Designing a minibinder against RecX

How do you hold on to a surface that is part oily and part polar? This site on the regulatory protein RecX, from Leptotrichiaceae, mixes aromatic and aliphatic side chains with charged groups and loop backbone. A binder must cover the greasy parts without stranding polar atoms away from water.

The target sequence: MIIQKIKSNKLYLENDEVIDINPDIIHEFKLKSNMDISGIYTDIIKASIKNKAFYYIYLKSRTRYELLSKLKLKYFDKKELIEEVLDYLEENLYINDVDYAISYILSHKNSKTKNTMKLLQKGIKKQDIDEAYEDIPNDMEKEQLSEEVRKLKEKNYEDAKIILTLTRKGYRYNDIKENLKK

The starting binder, a helical protein of 71 residues: MDDFEFFLYLLEVLPILFEAGMSPSDIRRTLEAEIEAYREKTGSESISSRFQEFLIRMLKRLERKEERKRR

In silico complex, binder last:
Amino acid sequence: MIIQKIKSNKLYLENDEVIDINPDIIHEFKLKSNMDISGIYTDIIKASIKNKAFYYIYLKSRTRYELLSKLKLKYFDKKELIEEVLDYLEENLYINDVDYAISYILSHKNSKTKNTMKLLQKGIKKQDIDEAYEDIPNDMEKEQLSEEVRKLKEKNYEDAKIILTLTRKGYRYNDIKENLKK
Amino acid sequence: MDDFEFFLYLLEVLPILFEAGMSPSDIRRTLEAEIEAYREKTGSESISSRFQEFLIRMLKRLERKEERKRR
Repeated sequence: MIIQKIKSNKLYLENDEVIDINPDIIHEFKLKSNMDISGIYTDIIKASIKNKAFYYIYLKSRTRYELLSKLKLKYFDKKELIEEVLDYLEENLYINDVDYAISYILSHKNSKTKNTMKLLQKGIKKQDIDEAYEDIPNDMEKEQLSEEVRKLKEKNYEDAKIILTLTRKGYRYNDIKENLKK
Repeated sequence: MDDFEFFLYLLEVLPILFEAGMSPSDIRRTLEAEIEAYREKTGSESISSRFQEFLIRMLKRLERKEERKRR
């Protein structure tokens, strides 16, 4: 594997492969044109994946599974190297599925059951979701339900429509009905 | 320095300040001041409250990691 040229934060190889890099990668590996990188190719790819992973995290919060999925689109057939980078990011606390879950729960006015289902769909383990709920006030679901009922009444929703809307968010019928009496 | 490079800078600095013995509240104040100074200097709108919240949560993770070392 021979470097053809280095330009605009890209490494061009003679086999037509193009690798996204940065000045720190160029400096770390002392990259230059006509260099044979066969012995360090894997290390360069991991550094490229790590930089791209930080860029995706910078753009928005992501679960480990979501970040894996997005990196696989950019780095075909590199799943094992992506996993190694993701392990590094978790070990150094740059990603954390428990913190993702806490933020999700605080920002989504759904029942615990519905939020748990959505977080599982994002690839977060049940153990991490349970840990996230340990940081959530015990009465928050009741307070969220009361506020959601109040908002829908202000929009002039009839009781039947309020019940329908909030059962879709995973709230129990009896809890909704109790809040409608307020 | 662009917004992404600034983000990486903050991520590198946070654990250094924590290992140097700064209190979590002092670290948070320092990094929030750095973020605000950067926004005023560059006019950038891309650094959001979520970004500040991410740094605060990383501080909490570091605190939990330190508590486990005491056991």

All structures and outcomes here come from computer predictions, not from measurements.

At the start, the binder's first helix lies against the target's Phe54, Tyr55, Tyr58 and Tyr94, while its third helix meets Leu93, Tyr94 and Asp99. Each mutant is compared with the parent sequence, meaning the best design so far. Every replacement is in the binder.

1. Problem: Should L11N and R61F go into affinity maturation together? Solution: No; the pair is predicted to undermine binding. In the parent sequence, Leu11 of the first helix rests on the target's Phe54 and Tyr94, and Arg61 of the third forms a salt bridge with its Asp99. The mutant's placement is uncertain. Losing either the oily contact or the charge could be responsible.

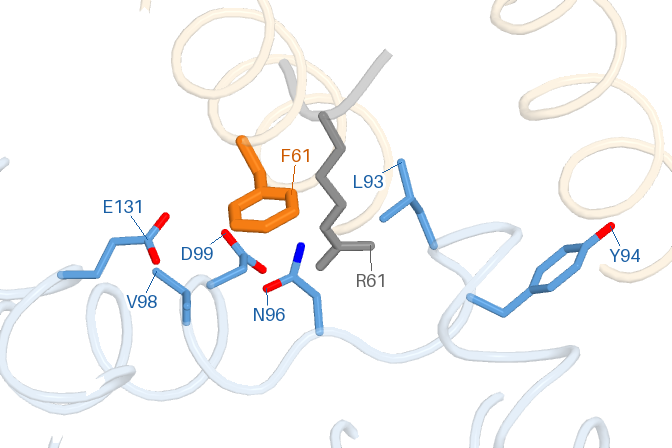
R61F near the target's Leu93, Tyr94, Asn96 and Asp99, with the old side chain gray, the new one orange and target residues blue. These views use one predicted model apiece and draw its polar contacts as dashes; the discussion ignores those that don't recur across predictions.

2. Problem: Does L62K improve binding, or is it a liability? Solution: Neither; it is predicted to be neutral. Lysine leans on the target's Leu93 as leucine does, perhaps using its hydrocarbon stem. New contacts from the binder's Arg50 and Phe54 bring no clear benefit, and the parent sequence stays.

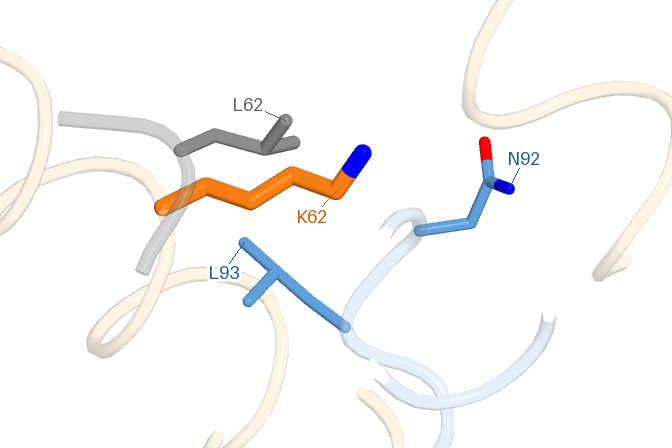
L62K beside the target's Asn92 and Leu93.

3. Problem: Would D3A hurt how this binder sticks? Solution: No, the prediction shows little effect. Near the start of the first helix, Asp3 only grazes the target's Tyr58, whereas alanine settles against it. That small contact does not earn the mutant a place.

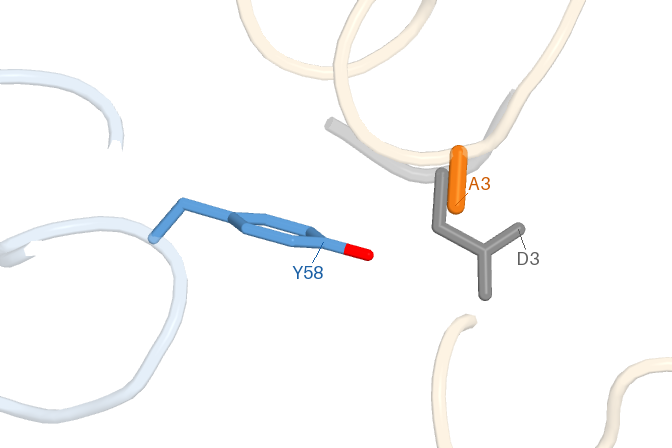
D3A next to the target's Tyr58.

4. Problem: R61N: keep or toss? Solution: Either; predicted binding is about the same, so the parent sequence stays. Arg61 pairs with the target's Asp99, hydrogen-bonds to the Leu93 backbone and touches Asn96. Short, neutral asparagine cannot form a salt bridge, but the mutant's pose is too uncertain to explain the tie.

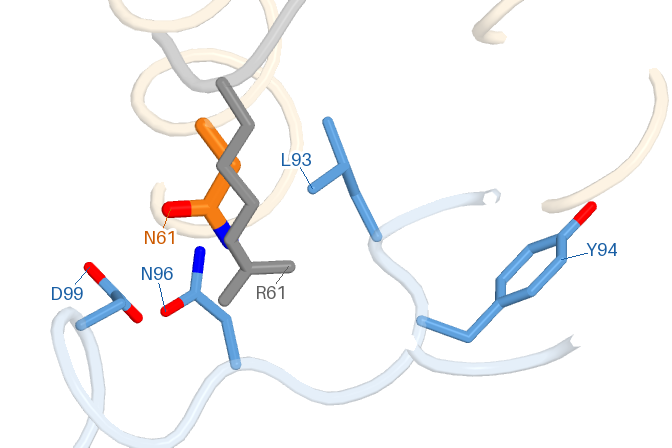
R61N with the target's Leu93, Tyr94, Asn96 and Asp99.

5. Problem: Should M58R and L62A be carried forward? Solution: No; modelled binding weakens. On the third helix, Met58 covers the target's Leu93 and Tyr94, and Leu62 also touches Leu93. Adding charge while trimming a neighbor plausibly spoils this oily patch, but the mutant has no reliable pose and the two effects cannot be separated.

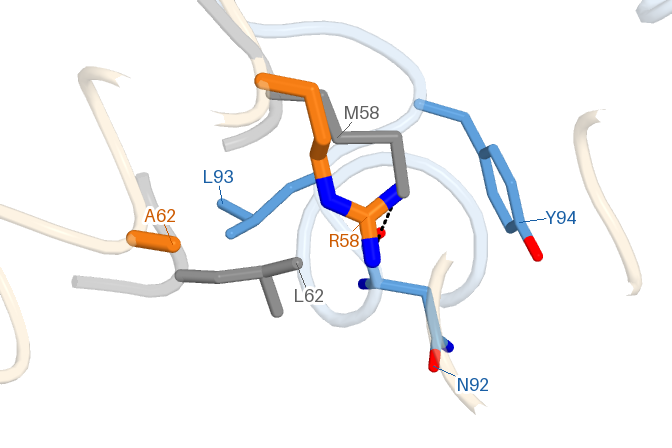
M58R and L62A near the target's Asn92, Leu93 and Tyr94.

6. Problem: Is M58F an asset or a liability? Solution: It is predicted to improve binding, and joins the parent sequence. Phenylalanine keeps methionine's partners, the target's Leu93 and Tyr94, and may give them a broader, more rigid face. Elsewhere, the binder's Phe54 gains contact with the target's Ile57, while the binder's Leu62 leaves Leu93.

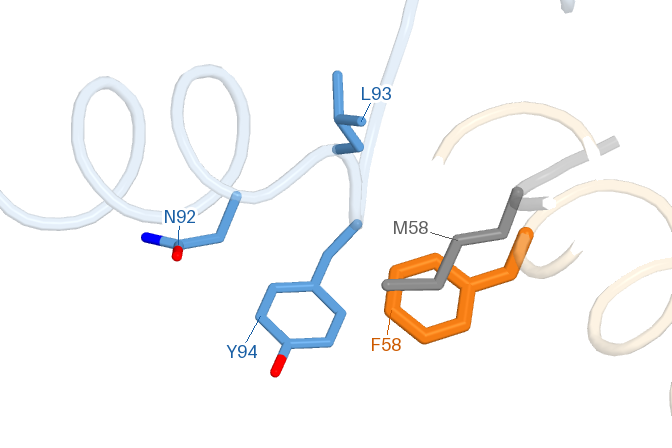
M58F against the target's Leu93 and Tyr94.

7. Problem: Would F7M hurt binding? Solution: Yes, it is predicted to hurt, and is dropped. Phe7, on the first helix, lies against the target's Tyr58. Flexible methionine may be a poor stand-in for that ring contact, though the mutant cannot be placed with confidence.

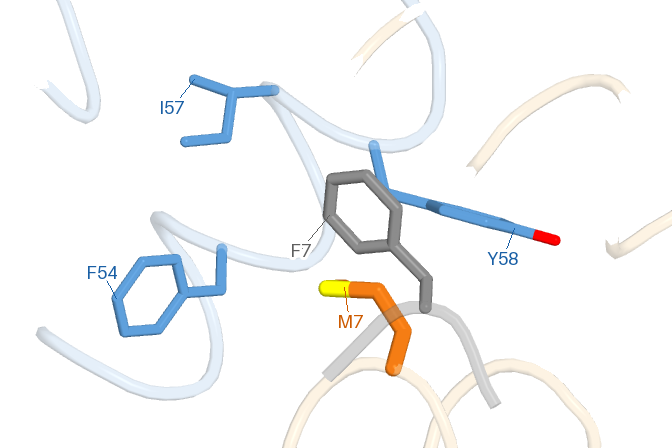
F7M near the target's Phe54, Ile57 and Tyr58.

8. Problem: F51V: keep or toss? Solution: Keep; predicted binding improves greatly, and the parent sequence takes on Val51. On the third helix, Phe51 makes no lasting contact with the target, yet the smaller valine nestles against its Tyr58. A compact side chain may fit where a ring cannot, letting the helix seat better.

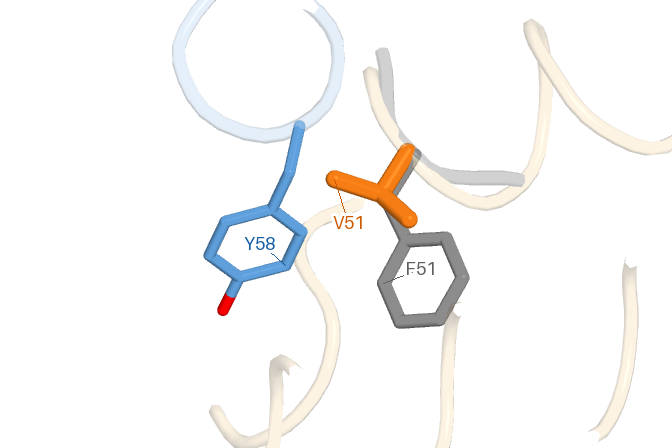
F51V beside the target's Tyr58.

9. Problem: Should F54Y go into affinity maturation? Solution: Yes; it is predicted to boost binding, and enters the parent sequence. This third-helix ring still rests on the target's Ile57, and now also hydrogen-bonds to the backbone of its Tyr94. The added hydroxyl likely pays off because it finds a partner without sacrificing packing.

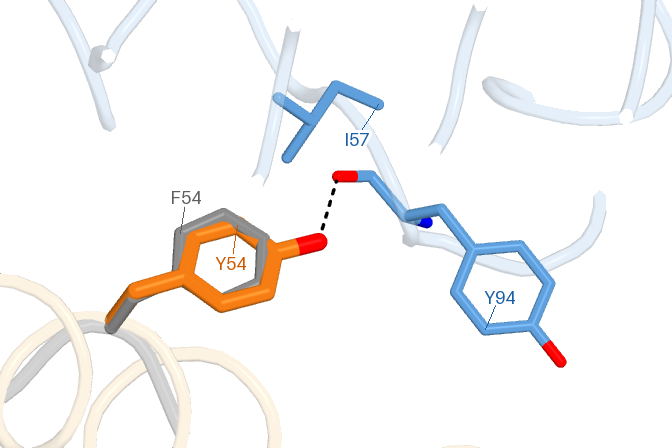
F54Y with the target's Ile57 and Tyr94.

10. Problem: Do D3A and R50H together improve binding, or are they a liability? Solution: They improve predicted binding, and both are kept. Ala3 again meets the target's Tyr58. On the third helix, Arg50 hydrogen-bonds to the target backbone at Ile57 and Tyr58; histidine bonds at Ile57 and Lys60 instead, keeps touching Lys60 and adds Ser61. The earlier tie for D3A hints that histidine matters more, but R50H is never tested alone.

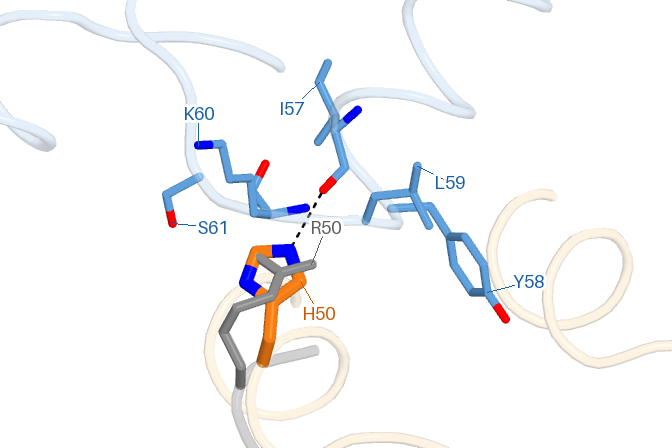
R50H beside the target's Ile57, Tyr58, Lys60 and Ser61.

11. Problem: Would H50Y hurt the binder's grip? Solution: No, it is expected to make little difference. Tyrosine retains histidine's backbone hydrogen bonds, adds one to the target's Ser61 and spreads along Ile57 through Ser61. The contacts do not explain why this yields no gain, and His50 stays.

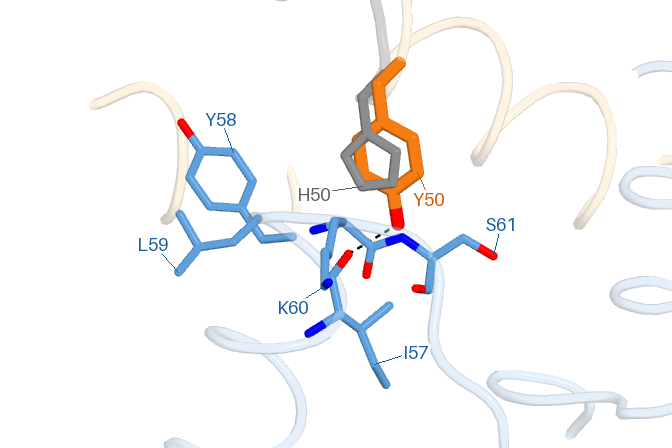
H50Y along the target's Ile57 through Ser61.

12. Problem: F4Y: keep or toss? Solution: Either; computed binding hardly moves, so Phe4 remains. Both rings sit among the target's Phe54, Tyr55 and Tyr58, and tyrosine adds hydrogen bonds to Asn51 and the Tyr55 backbone. These may only repay the cost of taking the hydroxyl out of water.

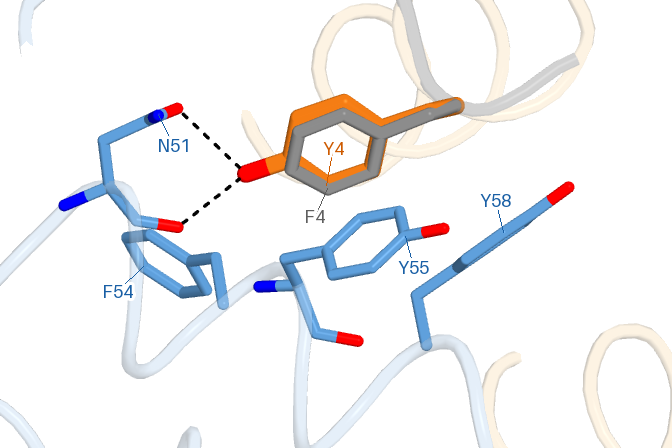
F4Y among the target's Asn51, Phe54, Tyr55 and Tyr58.

13. Problem: Should T30V and F58Y advance together? Solution: They are optional; predicted binding seems unaffected, and neither is adopted. Position 30, on the second helix, has no stable target contact with either residue. At binder position 58, tyrosine covers the target's Leu93 and Tyr94 as phenylalanine does, with no new hydrogen bond.

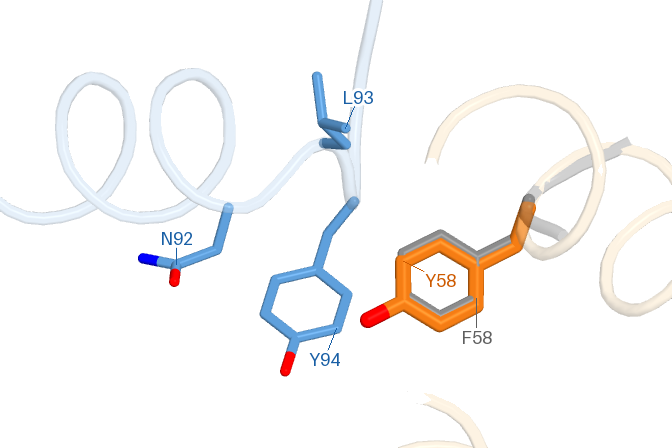
F58Y beside the target's Asn92, Leu93 and Tyr94.

14. Problem: Does E45K help or hinder? Solution: Neither, according to the prediction. This loop position makes no persistent contact with the target before or after, which probably explains why reversing its charge matters so little. The parent sequence stands.

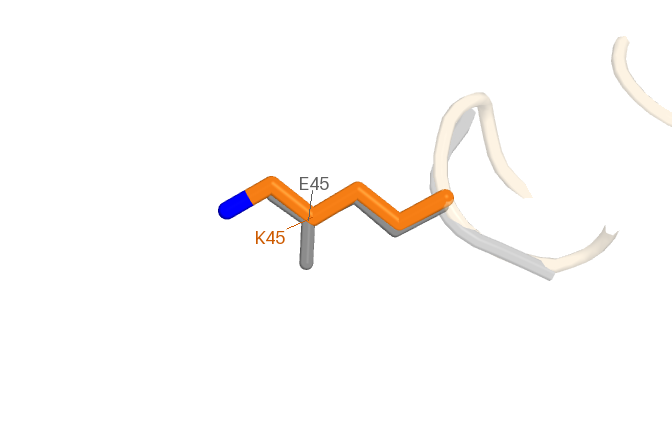
E45K, with no target residue close enough to be drawn.

15. Problem: Would R57F hurt binding? Solution: No, little effect is predicted. Arg57, on the third helix, forms a salt bridge with the target's Asp99 and a hydrogen bond with its Ser103, and phenylalanine loses both. The binder's Arg61 and Arg64 also pair with Asp99, perhaps making Arg57 dispensable. With nothing gained, it stays.

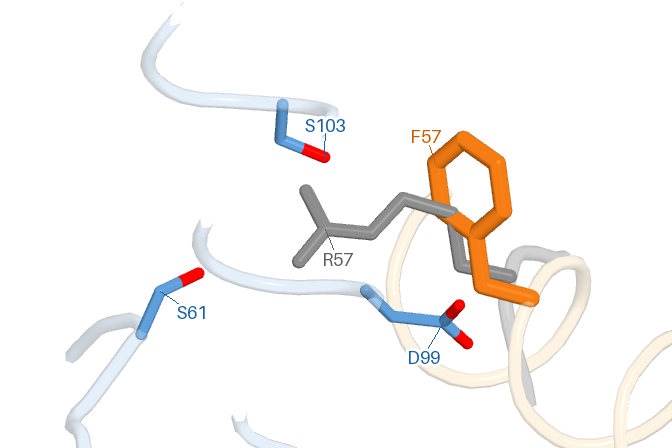
R57F near the target's Ser61, Asp99 and Ser103.

16. Problem: Y54S: keep or toss? Solution: Toss; modelled binding worsens. Serine loses both the packing on the target's Ile57 and the hydrogen bond to its Tyr94 backbone. A hydroxyl here seems useful only with a ring to carry it across the gap.

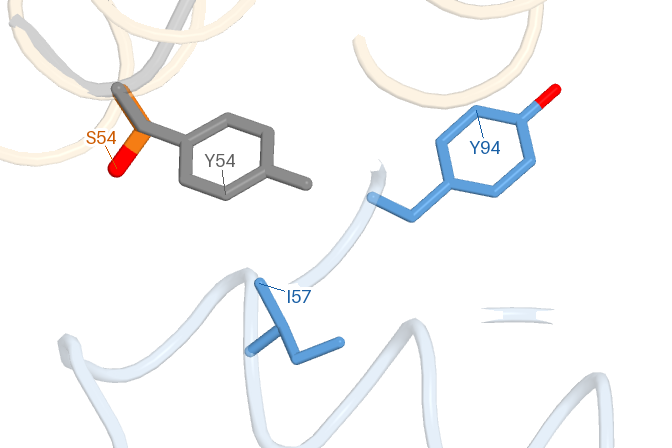
Y54S with the target's Ile57 and Tyr94.

17. Problem: Should F58Y and R61K go forward as a pair? Solution: No; they are predicted to weaken binding. The binder's new Tyr58 still covers the target's Leu93 and Tyr94. Lysine preserves the Asp99 salt bridge and Leu93 backbone bond, but loses Asn96. Since F58Y is tolerated alongside T30V, suspicion falls on lysine or the combination. The lost contact is a doubtful explanation, given the earlier tie for R61N.

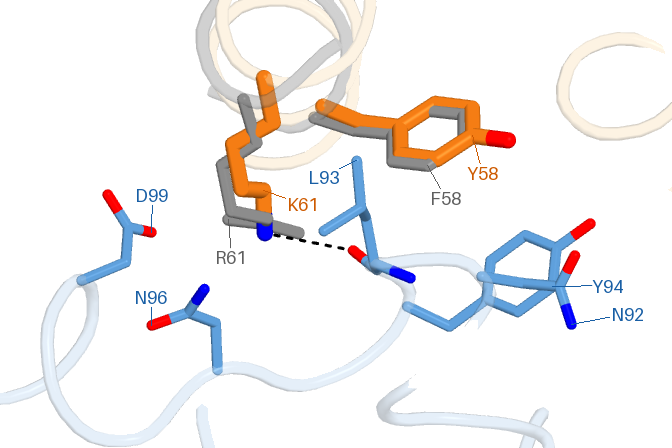
F58Y and R61K near the target's Leu93, Tyr94, Asn96 and Asp99.

18. Problem: Is L8W an improvement or a liability? Solution: It is a severe liability in the prediction, and is discarded. Leu8, on the first helix, touches the target's Phe54, while tryptophan also reaches its Lys50 and Asn51. Despite the extra contacts, the bulky ring may keep the helix from seating properly.

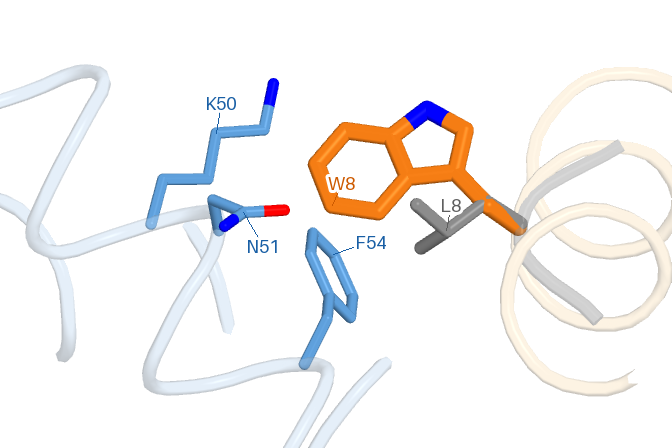
L8W against the target's Lys50, Asn51 and Phe54.

The best design overall carries D3A, R50H, F51V, F54Y and M58F. It is predicted to bind far better than the starting binder, with a confidently modelled interface.

Its sequence: MDAFEFFLYLLEVLPILFEAGMSPSDIRRTLEAEIEAYREKTGSESISSHVQEYLIRFLKRLERKEERKRR

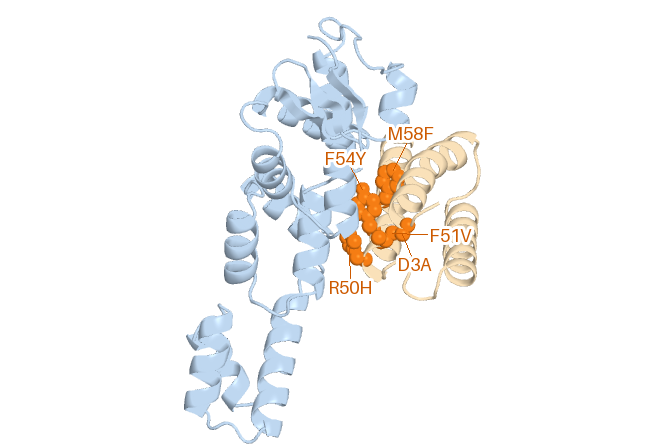
The final complex, with the target pale blue, the binder pale orange and side chains that differ from the start as orange spheres.

What does RecX want from a binder? The predictions favor well-fitted hydrophobic side chains. On the binder's first helix, that means rings at positions 4 and 7 and leucines at 8 and 11, covering the target's Phe54, Tyr55, Tyr58 and Tyr94. On the third, they favor compact valine at 51 against the target's Tyr58, tyrosine at 54 linking Ile57 to the Tyr94 backbone, and an aromatic ring at 58 over Leu93 and Tyr94.

Around this core, histidine or tyrosine at binder position 50 suits the backbone near the target's Lys60. The binder's Arg57, Arg61 and Arg64 complement Asp99, although not every salt bridge seems necessary.

The predictions argue against bulk at binder positions 8 and 51, and against removing the rings at 7 and 54. More tentatively, because the evidence comes from paired replacements, they discourage polar or charged residues at 11 and 58, apart from tyrosine at 58, and phenylalanine or lysine at 61. Fit appears to matter more than the number of contacts.